# Exploring a nanobody interface with a CinA family protein

The target is a CinA family protein from Cytophagales.

Target sequence: MFTSHTFTGCSSILWPSISAYFRGSVIAYDNDIKESLLGVNAETLAQHGAVSEITVREMAEGARARLGCDVALATSGIAGPGGGTPLKPVGTICIACATPAGTVSRQINIDRGRQTNIEYTAQAVLILLWQQLAGHQEAELLKV

Starting nanobody, numbered sequentially along the chain: EVQLVESGGGLVQAGGSLRLSCVASGIDIEYSILAWYRQPPGNERDWVATIVLRFKDYADSVKGRFTVSRDNAKNTLYLQMNSLEPEDTATYYCWDFFNDIWGQGTLVTVSS

Modelled complex:
């Protein structure tokens, strides 16, 4: 019925090296896995579903806490070709970035086919991370 | 504050080419999600192209003819439009996803 992709990564995805800072990732497709591994509230999943900003915020916060990392990224979406509904059509994509300064999230609505939607999601969550780091940059970068 | 300013529109004959520019301020376009939209006369805005990091995506109607790109040193987004058709006549807008900011638009008229 629904075709969705869920990814939760926990790392510092910074230039020039990703591998030096990557702690791990969780692929939590089933809601039970989101609850048990990432600590997503059952009420959140019941009220908002797996594809929502509040769910991806809890996924990112949970990953950050459970994996013990500085930054966590979470995505959840309906990549297609099927699995959409009128309220959440194919191409509904939610992204979140959790940092020590807080958690931000966005919803993107774009459907360009399954593989492209997945690539778009990955690029968008990296941009969200970059914007968070740039927003804190002056104080944090100059501490050194 | 974020500002987007389009330029480069004008009158061109079918089969011709134009390059549109969108100069950004208040954001770093290298790490933004930016898109081109167009509004044909009497119609709603239609998506044309998106650029994010190295990823580029195009509407089917312009694929192979239009190319989105950016110049990070000038903080400028480009739309290279080749093999223009009268159906490409529209006001073209650049759009910043995260700030939900539009430019003022630049008119492109393609004559037959």
């Amino acid at each position: 019925m629904f075709t969705s992709h869920t990814f939760t990564g926990c790392s510092s995805i910074l230039w020039p090296s990703i591998s030096a800072y990557f702690r791990g990732s969780v692929i939590a497709y089933d809601n039970d896995i989101k609850e048990s591994l990432l600590g997503v509230n059952a009420e959140t999943l019941a009220q908002h579903g797996a594809v929502s900003e509040i769910t991806v915020r809890e996924m990112a916060e949970g990953a950050r806490a459970r994996l013990g990392c500085d930054v966590a990224l979470a995505t959840s979406g309906i990549a297609g070709p099927g699995g959409g509904t009128p309220l959440k059509p194919v191409g509904t994509i939610c992204i979140a970035c959790a940092t020590p300064a807080g958690t931000v999230s966005r919803q993107i609505n774009i459907d360009r086919g399954r593989q492209t939607n997945i690539e778009y999601t990955a690029q968008a969550v990296l941009i969200l991370l970059w914007q968070q780091l740039a927003g804190h940059q002056e104080a944090e970068l100059l501490k050194v | 504050e974020v500002q987007l300013v389009e330029s480069g529109g004008g009158l061109v004959q079918a089969g011709g080419s134009l390059r549109l520019s969108c100069v950004a301020s208040g954001i770093d376009i290298e790490y933004s999600i930016l898109a081109w939209y167009r509004q044909p006369p009497g119609n709603e805005r239609d998506w044309v192209a998106t650029i994010v990091l190295r990823f580029k995506d195009y509407a089917d109607s312009v694929k192979g003819r239009f190319t989105v790109s950016r110049d990070n040193a000038k903080n400028t987004l480009y739309l290279q439009m080749n093999s223009l058709e009268p159906e490409d006549t529209a006001t073209y807008y650049c759009w910043d996803f995260f700030n939900d900011i539009w430019g003022q638009g630049t008119l492109v008229t393609v004559s037959s």

All structures and binding outcomes here are predictions, with no experimental measurements behind them.

## Round 1

Do threonine in place of Arg54, leucine in place of Phe97 and glycine in place of Phe98 strengthen the nanobody's binding?

Result: No, predicted binding weakens, so the starting nanobody remains the working design. Its Phe97 rests on target Ile108 and its Phe98 on target Arg106, Ile127 and Gln131, while Arg54 has no stable partner. Losing both rings may be the cause, but the variant cannot be placed reliably.

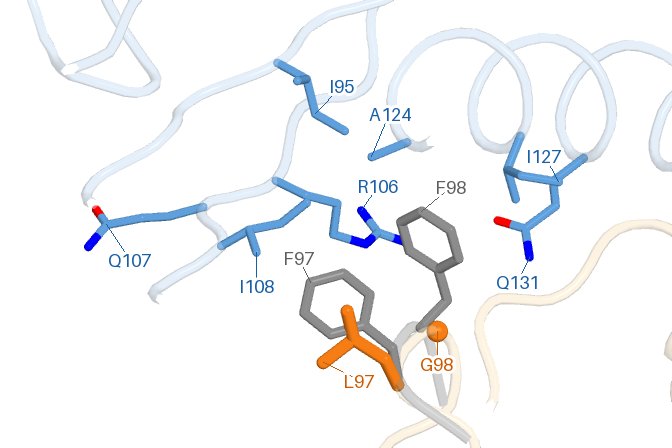
Glycine in place of Phe98 and leucine in place of Phe97, overlaid on the earlier pose near target Arg106 and Ile108, with old side chains gray, new ones orange and target residues blue. These views use one predicted model apiece and draw its polar contacts as dashes; the description keeps to bonds found in a majority of the models.

## Round 2

What's the verdict on valine in place of Ile29, tyrosine in place of Phe97 and lysine in place of Asp100?

Result: Favourable, with much stronger predicted binding, and all three are kept. Tyr97 stays aromatic and reaches target Ile110 as well as Ile108. Lys100 grazes target Gln107, and position 29 stays out of contact. Target Tyr120 trades a hydrogen bond with binder Thr50 for one with Asp57. Wider coverage of the hydrophobic strand may help, though no replacement is tested alone.

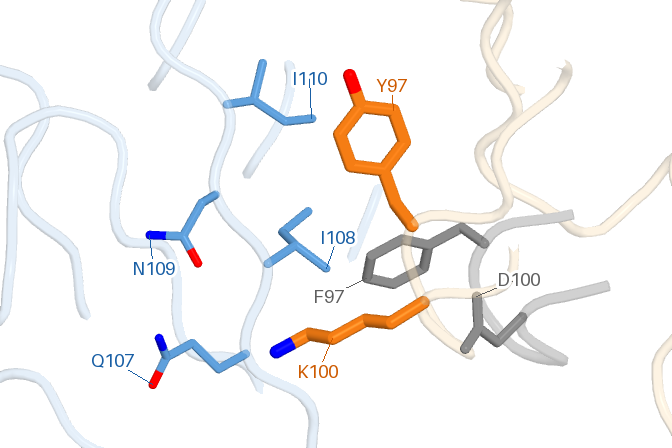
Tyrosine in place of Phe97 and lysine in place of Asp100, beside target Gln107, Ile108 and Ile110.

## Round 3

Would isoleucine in place of Tyr31, methionine in place of Ile33 and isoleucine in place of Leu53 make binding worse or better?

Result: Better, by prediction, and all three join the working design. Where Ile33 meets target Ala124, the longer, flexible methionine reaches Ile108, Ile110 and Tyr120. Ile31 adds packing against target Gln131 while keeping Trp130, and position 53 stays on target Ile127. The gain may be shared.

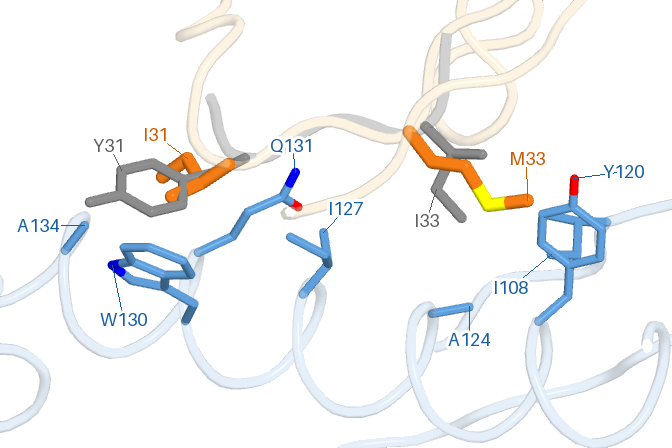
Isoleucine in place of Tyr31 and methionine in place of Ile33, with target Ile108, Tyr120 and Trp130.

## Round 4

How does a variant with arginine in place of Ser32 compare with the working design?

Result: It is predicted to bind far more weakly and is dropped. The small serine only brushes target Ile127 and Gln131. A long, charged side chain may not fit against this helix, though no dependable pose confirms that.

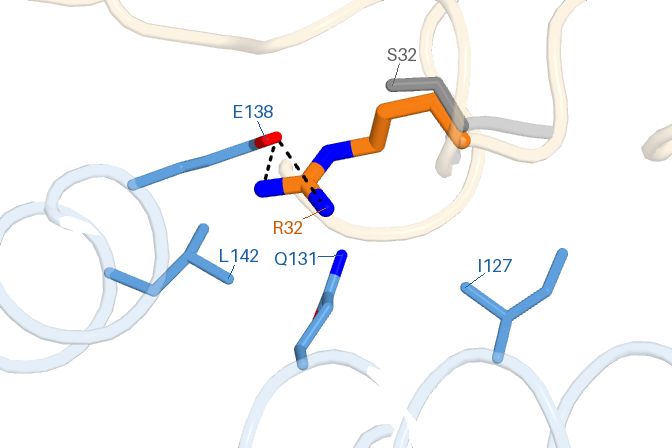
Arginine in place of Ser32, with target Ile127 and Gln131.

## Round 5

If the working design acquires aspartate in place of Glu30, leucine in place of Ser32 and asparagine in place of Phe98, which way does binding move?

Result: Sharply downward in the prediction, so none is kept. Binder Phe98 fills a largely hydrophobic pocket between the target's strands (Ile95, Arg106, Ile108) and helix (Ala124, Ile127, Leu128, Gln131), whereas Glu30 and Ser32 make only glancing contact. Small, polar asparagine probably suits that pocket poorly, but the variant's placement is uncertain.

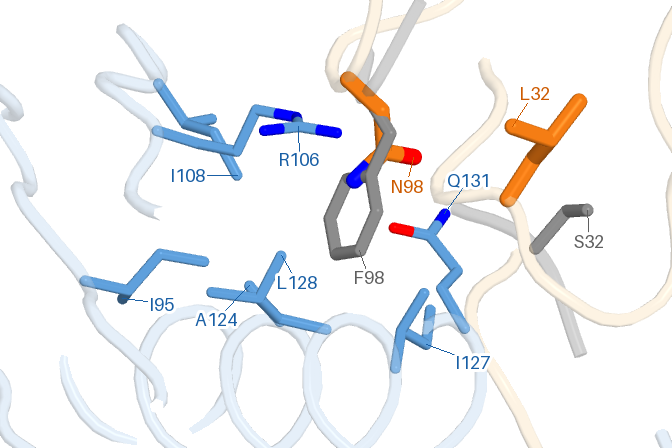
Asparagine in place of Phe98 and leucine in place of Ser32, with target Arg106, Ile108 and Ile127.

## Round 6

What's the binding outcome of threonine in place of Ile31, glycine in place of Ser32 and lysine in place of Tyr97?

Result: A large predicted reduction, and the working design stands. Its Ile31 lies against target Trp130 and Gln131, and its Tyr97 against target Ile110. More polar side chains could weaken that packing and glycine could loosen the loop, but there is no trustworthy pose to check.

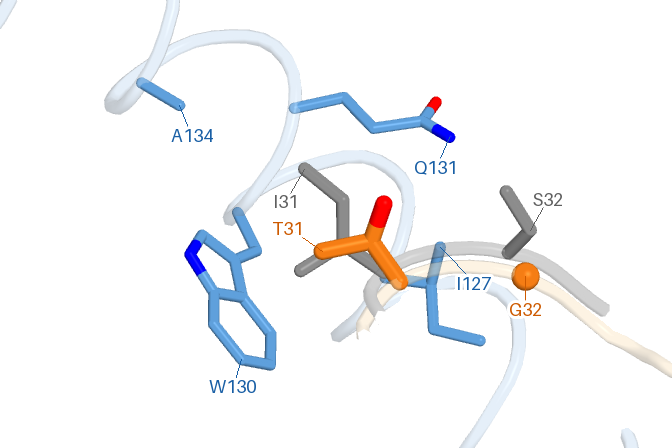
Threonine in place of Ile31 and glycine in place of Ser32, near target Trp130 and Gln131.

## Round 7

Do isoleucine in place of Phe55, asparagine in place of Tyr97 and tryptophan in place of Phe98 strengthen binding?

Result: No, modelled binding gets much weaker, and the set is discarded. Trp98 keeps the pocket contacts and adds a backbone hydrogen bond to target Arg106, while Ile55 stays on the helix. However, Asn97 only skims the strand, and binder Ile31 loses its hold on target Gln131. Either the missing ring at 97 or extra bulk at 98 could contribute.

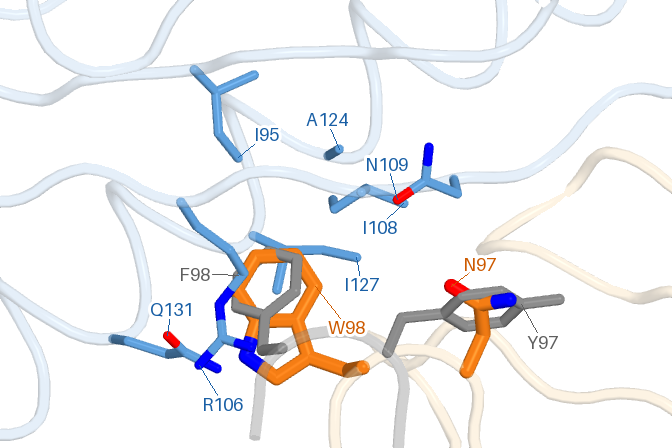
Tryptophan in place of Phe98 and asparagine in place of Tyr97, with target Arg106, Ile108 and Gln131.

## Round 8

What's the verdict on leucine in place of Ile31?

Result: Neutral. Predicted binding is about the same, so Ile31 stays. Leucine loses packing on target Gln131 but retains the backbone hydrogen bond to it and the contact with Trp130, which appears sufficient.

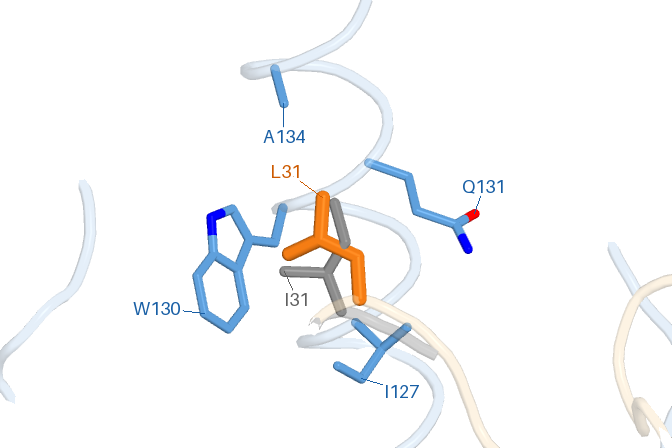
Leucine in place of Ile31, beside target Trp130 and Gln131.

## Round 9

Would alanine in place of Val52 make binding worse or better?

Result: Better, as computed, and alanine is carried forward. It gives up valine's contacts with target Tyr120 and Ile127, keeping Gln123. Binder Met33 meanwhile leaves target Ile108 and gains Gln123, Ala124 and Ile127. The smaller side chain seems to let methionine settle against the helix.

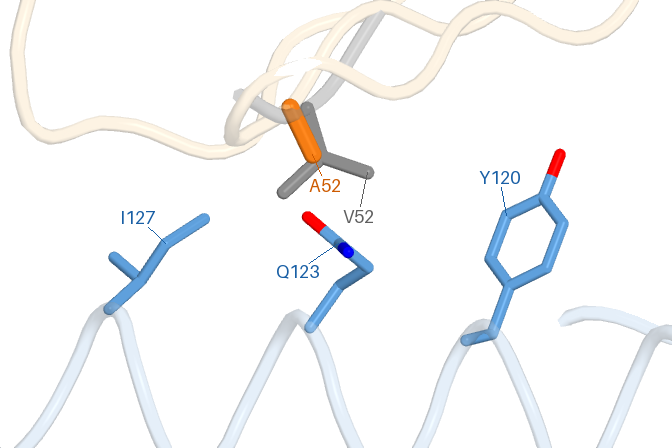
Alanine in place of Val52, with target Tyr120, Gln123 and Ile127.

## Round 10

How does a variant with valine in place of Ile31, leucine in place of Ala52 and tyrosine in place of Phe55 compare with the working design?

Result: It is expected to bind more weakly and is set aside. Val31 preserves the existing contacts, but Tyr55 loses phenylalanine's packing on target Glu119, Tyr120 and Gln123. Leu52 reaches target Tyr120 and may crowd binder Met33, which loses target Gln123.

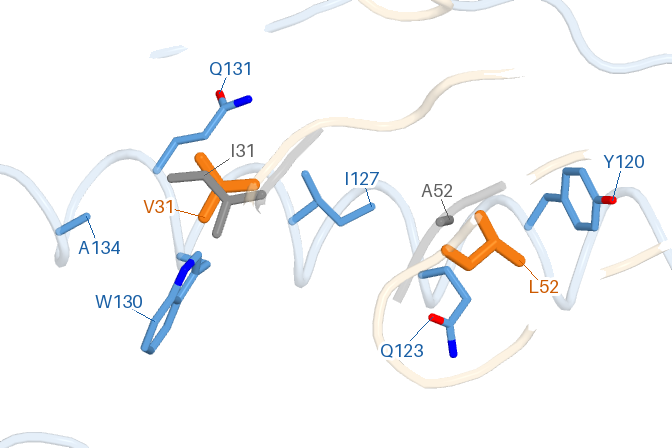
Valine in place of Ile31 and leucine in place of Ala52, with target Tyr120, Gln123 and Trp130.

## Round 11

With glycine in place of Ala52, glutamate in place of Ile53 and valine in place of Phe98, which way does binding move?

Result: Steeply downward in the model, leaving the working design unchanged. Charged Glu53 loses the hydrophobic patch of target Leu126, Ile127 and Trp130. Val98 packs against only Ala124 and Ile127 in the target pocket, and Gly52 scarcely reaches target Gln123. Lost nonpolar packing is the likely common thread.

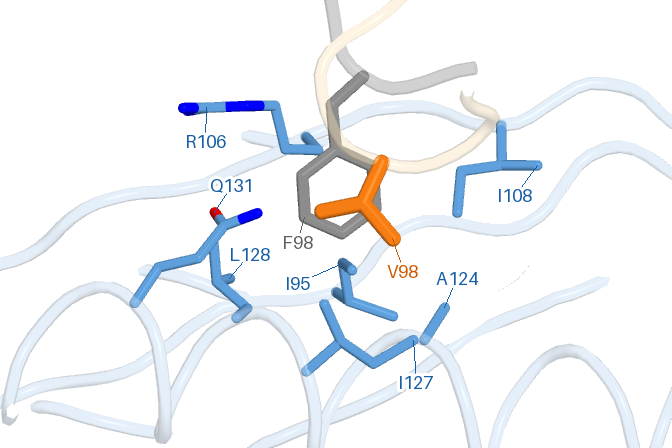
Valine in place of Phe98, with target Ile95, Ala124 and Ile127.

## Round 12

What's the binding outcome of asparagine in place of Phe98 on its own?

Result: A large reduction in predicted binding, so Phe98 stays. Asparagine touches and hydrogen-bonds to target Arg106 but loses the rest of the pocket. This isolated replacement suggests that a polar bond cannot make up for a buried ring.

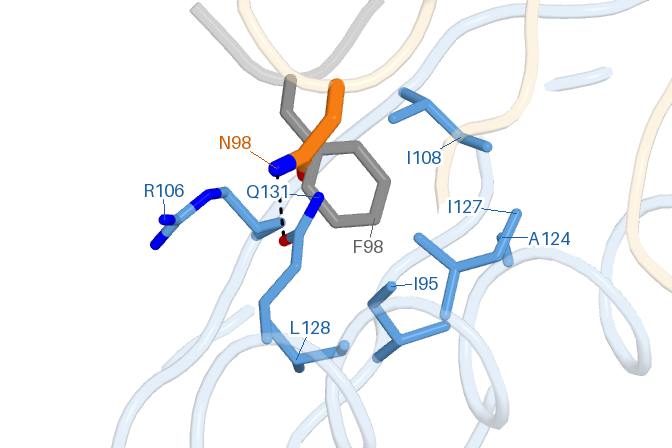
Asparagine in place of Phe98, with target Arg106, Ile108 and Leu128.

## Round 13

Does leucine in place of Ile53 strengthen binding?

Result: No, predicted binding stays about the same, and Ile53 is retained. Leucine loses target Leu126 and the backbone hydrogen bond to Gln123, yet still covers Ile127 and Trp130. Binder Met33 regains target Ile108, perhaps offsetting the losses.

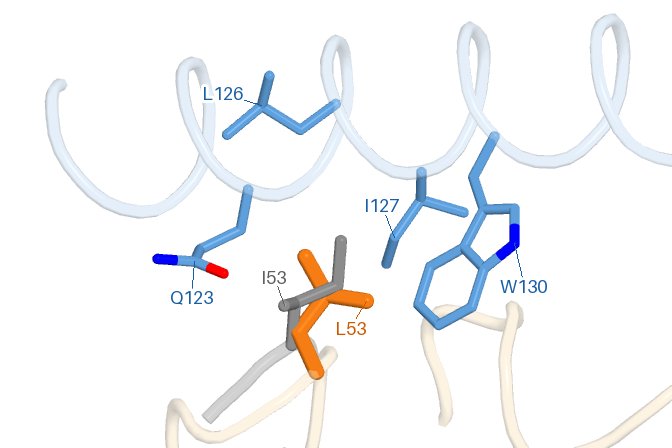
Leucine in place of Ile53, beside target Leu126, Ile127 and Trp130.

## Round 14

What's the verdict on phenylalanine in place of Ile31, valine in place of Thr50 and leucine in place of Phe55?

Result: Unfavourable, with far weaker predicted binding, and none is adopted. Valine lacks the hydroxyl of Thr50, and the hydrogen bond to target Tyr120 disappears. Leu55 loses target Glu119, and Phe31 shifts its packing from target Gln131 to Ala134. The salt bridge from binder Asp57 to target Arg112 also breaks, so several losses may add up.

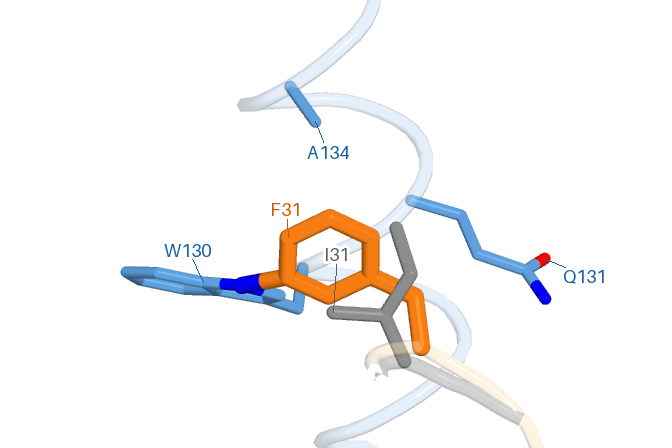
Phenylalanine in place of Ile31, with target Trp130, Gln131 and Ala134.

## Round 15

Would glycine in place of Glu30, lysine in place of Tyr97 and tyrosine in place of Phe98 make binding worse or better?

Result: Much worse, by prediction, so all three are dropped. Lys97 only grazes target Ile108 and Ile110, where tyrosine packs. Tyr98 keeps the pocket contacts and hydrogen-bonds to the backbone of target Ala124, while position 30 remains peripheral. The lost ring at 97 is a plausible cause, though burying a hydroxyl at 98 could also be costly.

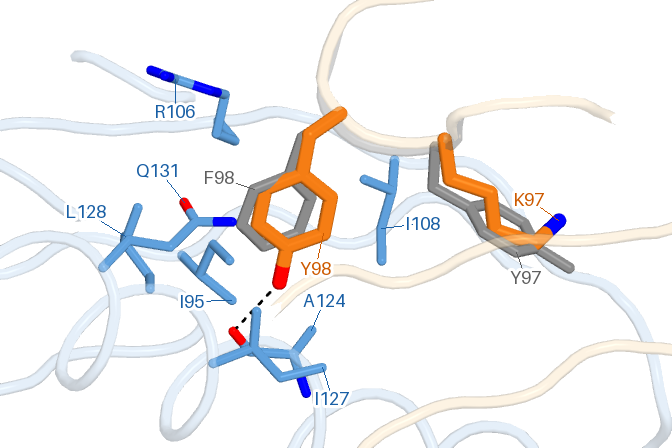
Tyrosine in place of Phe98 and lysine in place of Tyr97, with target Ile108, Ala124 and Ile127.

## Round 16

How does a variant with isoleucine in place of Glu30 compare with the working design?

Result: It is predicted to bind about equally well, and Glu30 stays. Either side chain merely brushes target Trp130, so this position probably contributes little.

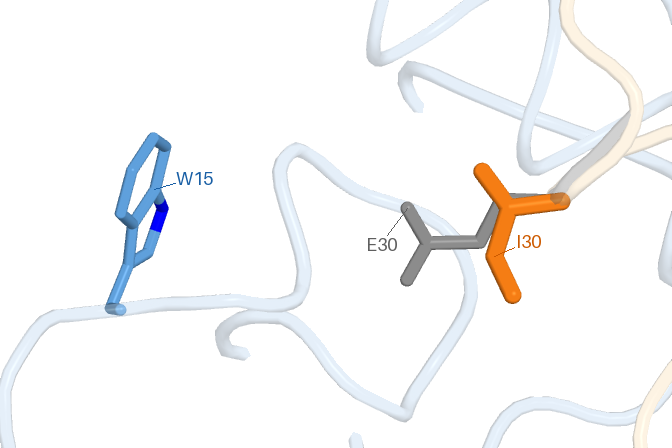
Isoleucine in place of Glu30, shown with target Trp15.

## What does this target want from a binder?

The best design combines the replacements from rounds 2, 3 and 9. Its interface is confidently modelled, and it is predicted to bind far better than the starting nanobody.

Final sequence: EVQLVESGGGLVQAGGSLRLSCVASGIDVEISMLAWYRQPPGNERDWVATIAIRFKDYADSVKGRFTVSRDNAKNTLYLQMNSLEPEDTATYYCWDYFNKIWGQGTLVTVSS

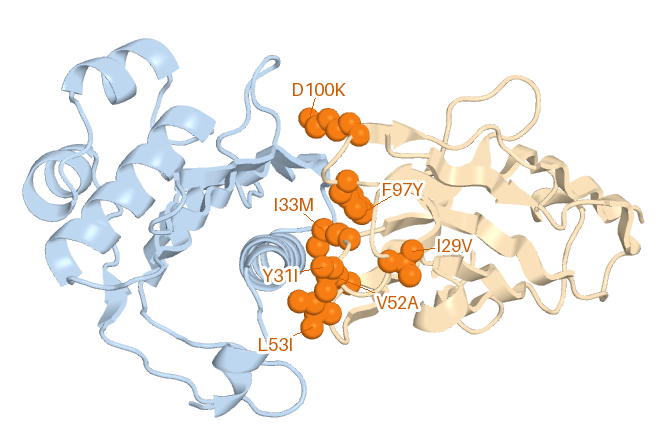
The whole final complex, with the target pale blue, the binder pale orange and side chains that differ from the start as orange spheres.

The predictions favour hydrophobic coverage of the target's helix and neighbouring strands. In the binder's CDR3, that means phenylalanine at 98 to fill the pocket and an aromatic residue, tyrosine here, at 97 over target Ile108 and Ile110.

Along the helix, they favour flexible Met33 paired with small Ala52, and either isoleucine or leucine at binder positions 31 and 53. The best design also keeps Phe55 against the helix, hydrogen bonds from Thr50 and Asp57 to target Tyr120, and the salt bridge from Asp57 to target Arg112.

The clearest things to avoid are arginine at binder position 32 and asparagine at 98, each tested alone. Losing the ring at 97, adding charge at 53, enlarging 52 to leucine or removing the hydroxyl at 50 also looks unfavourable, though those predictions come only from combined replacements.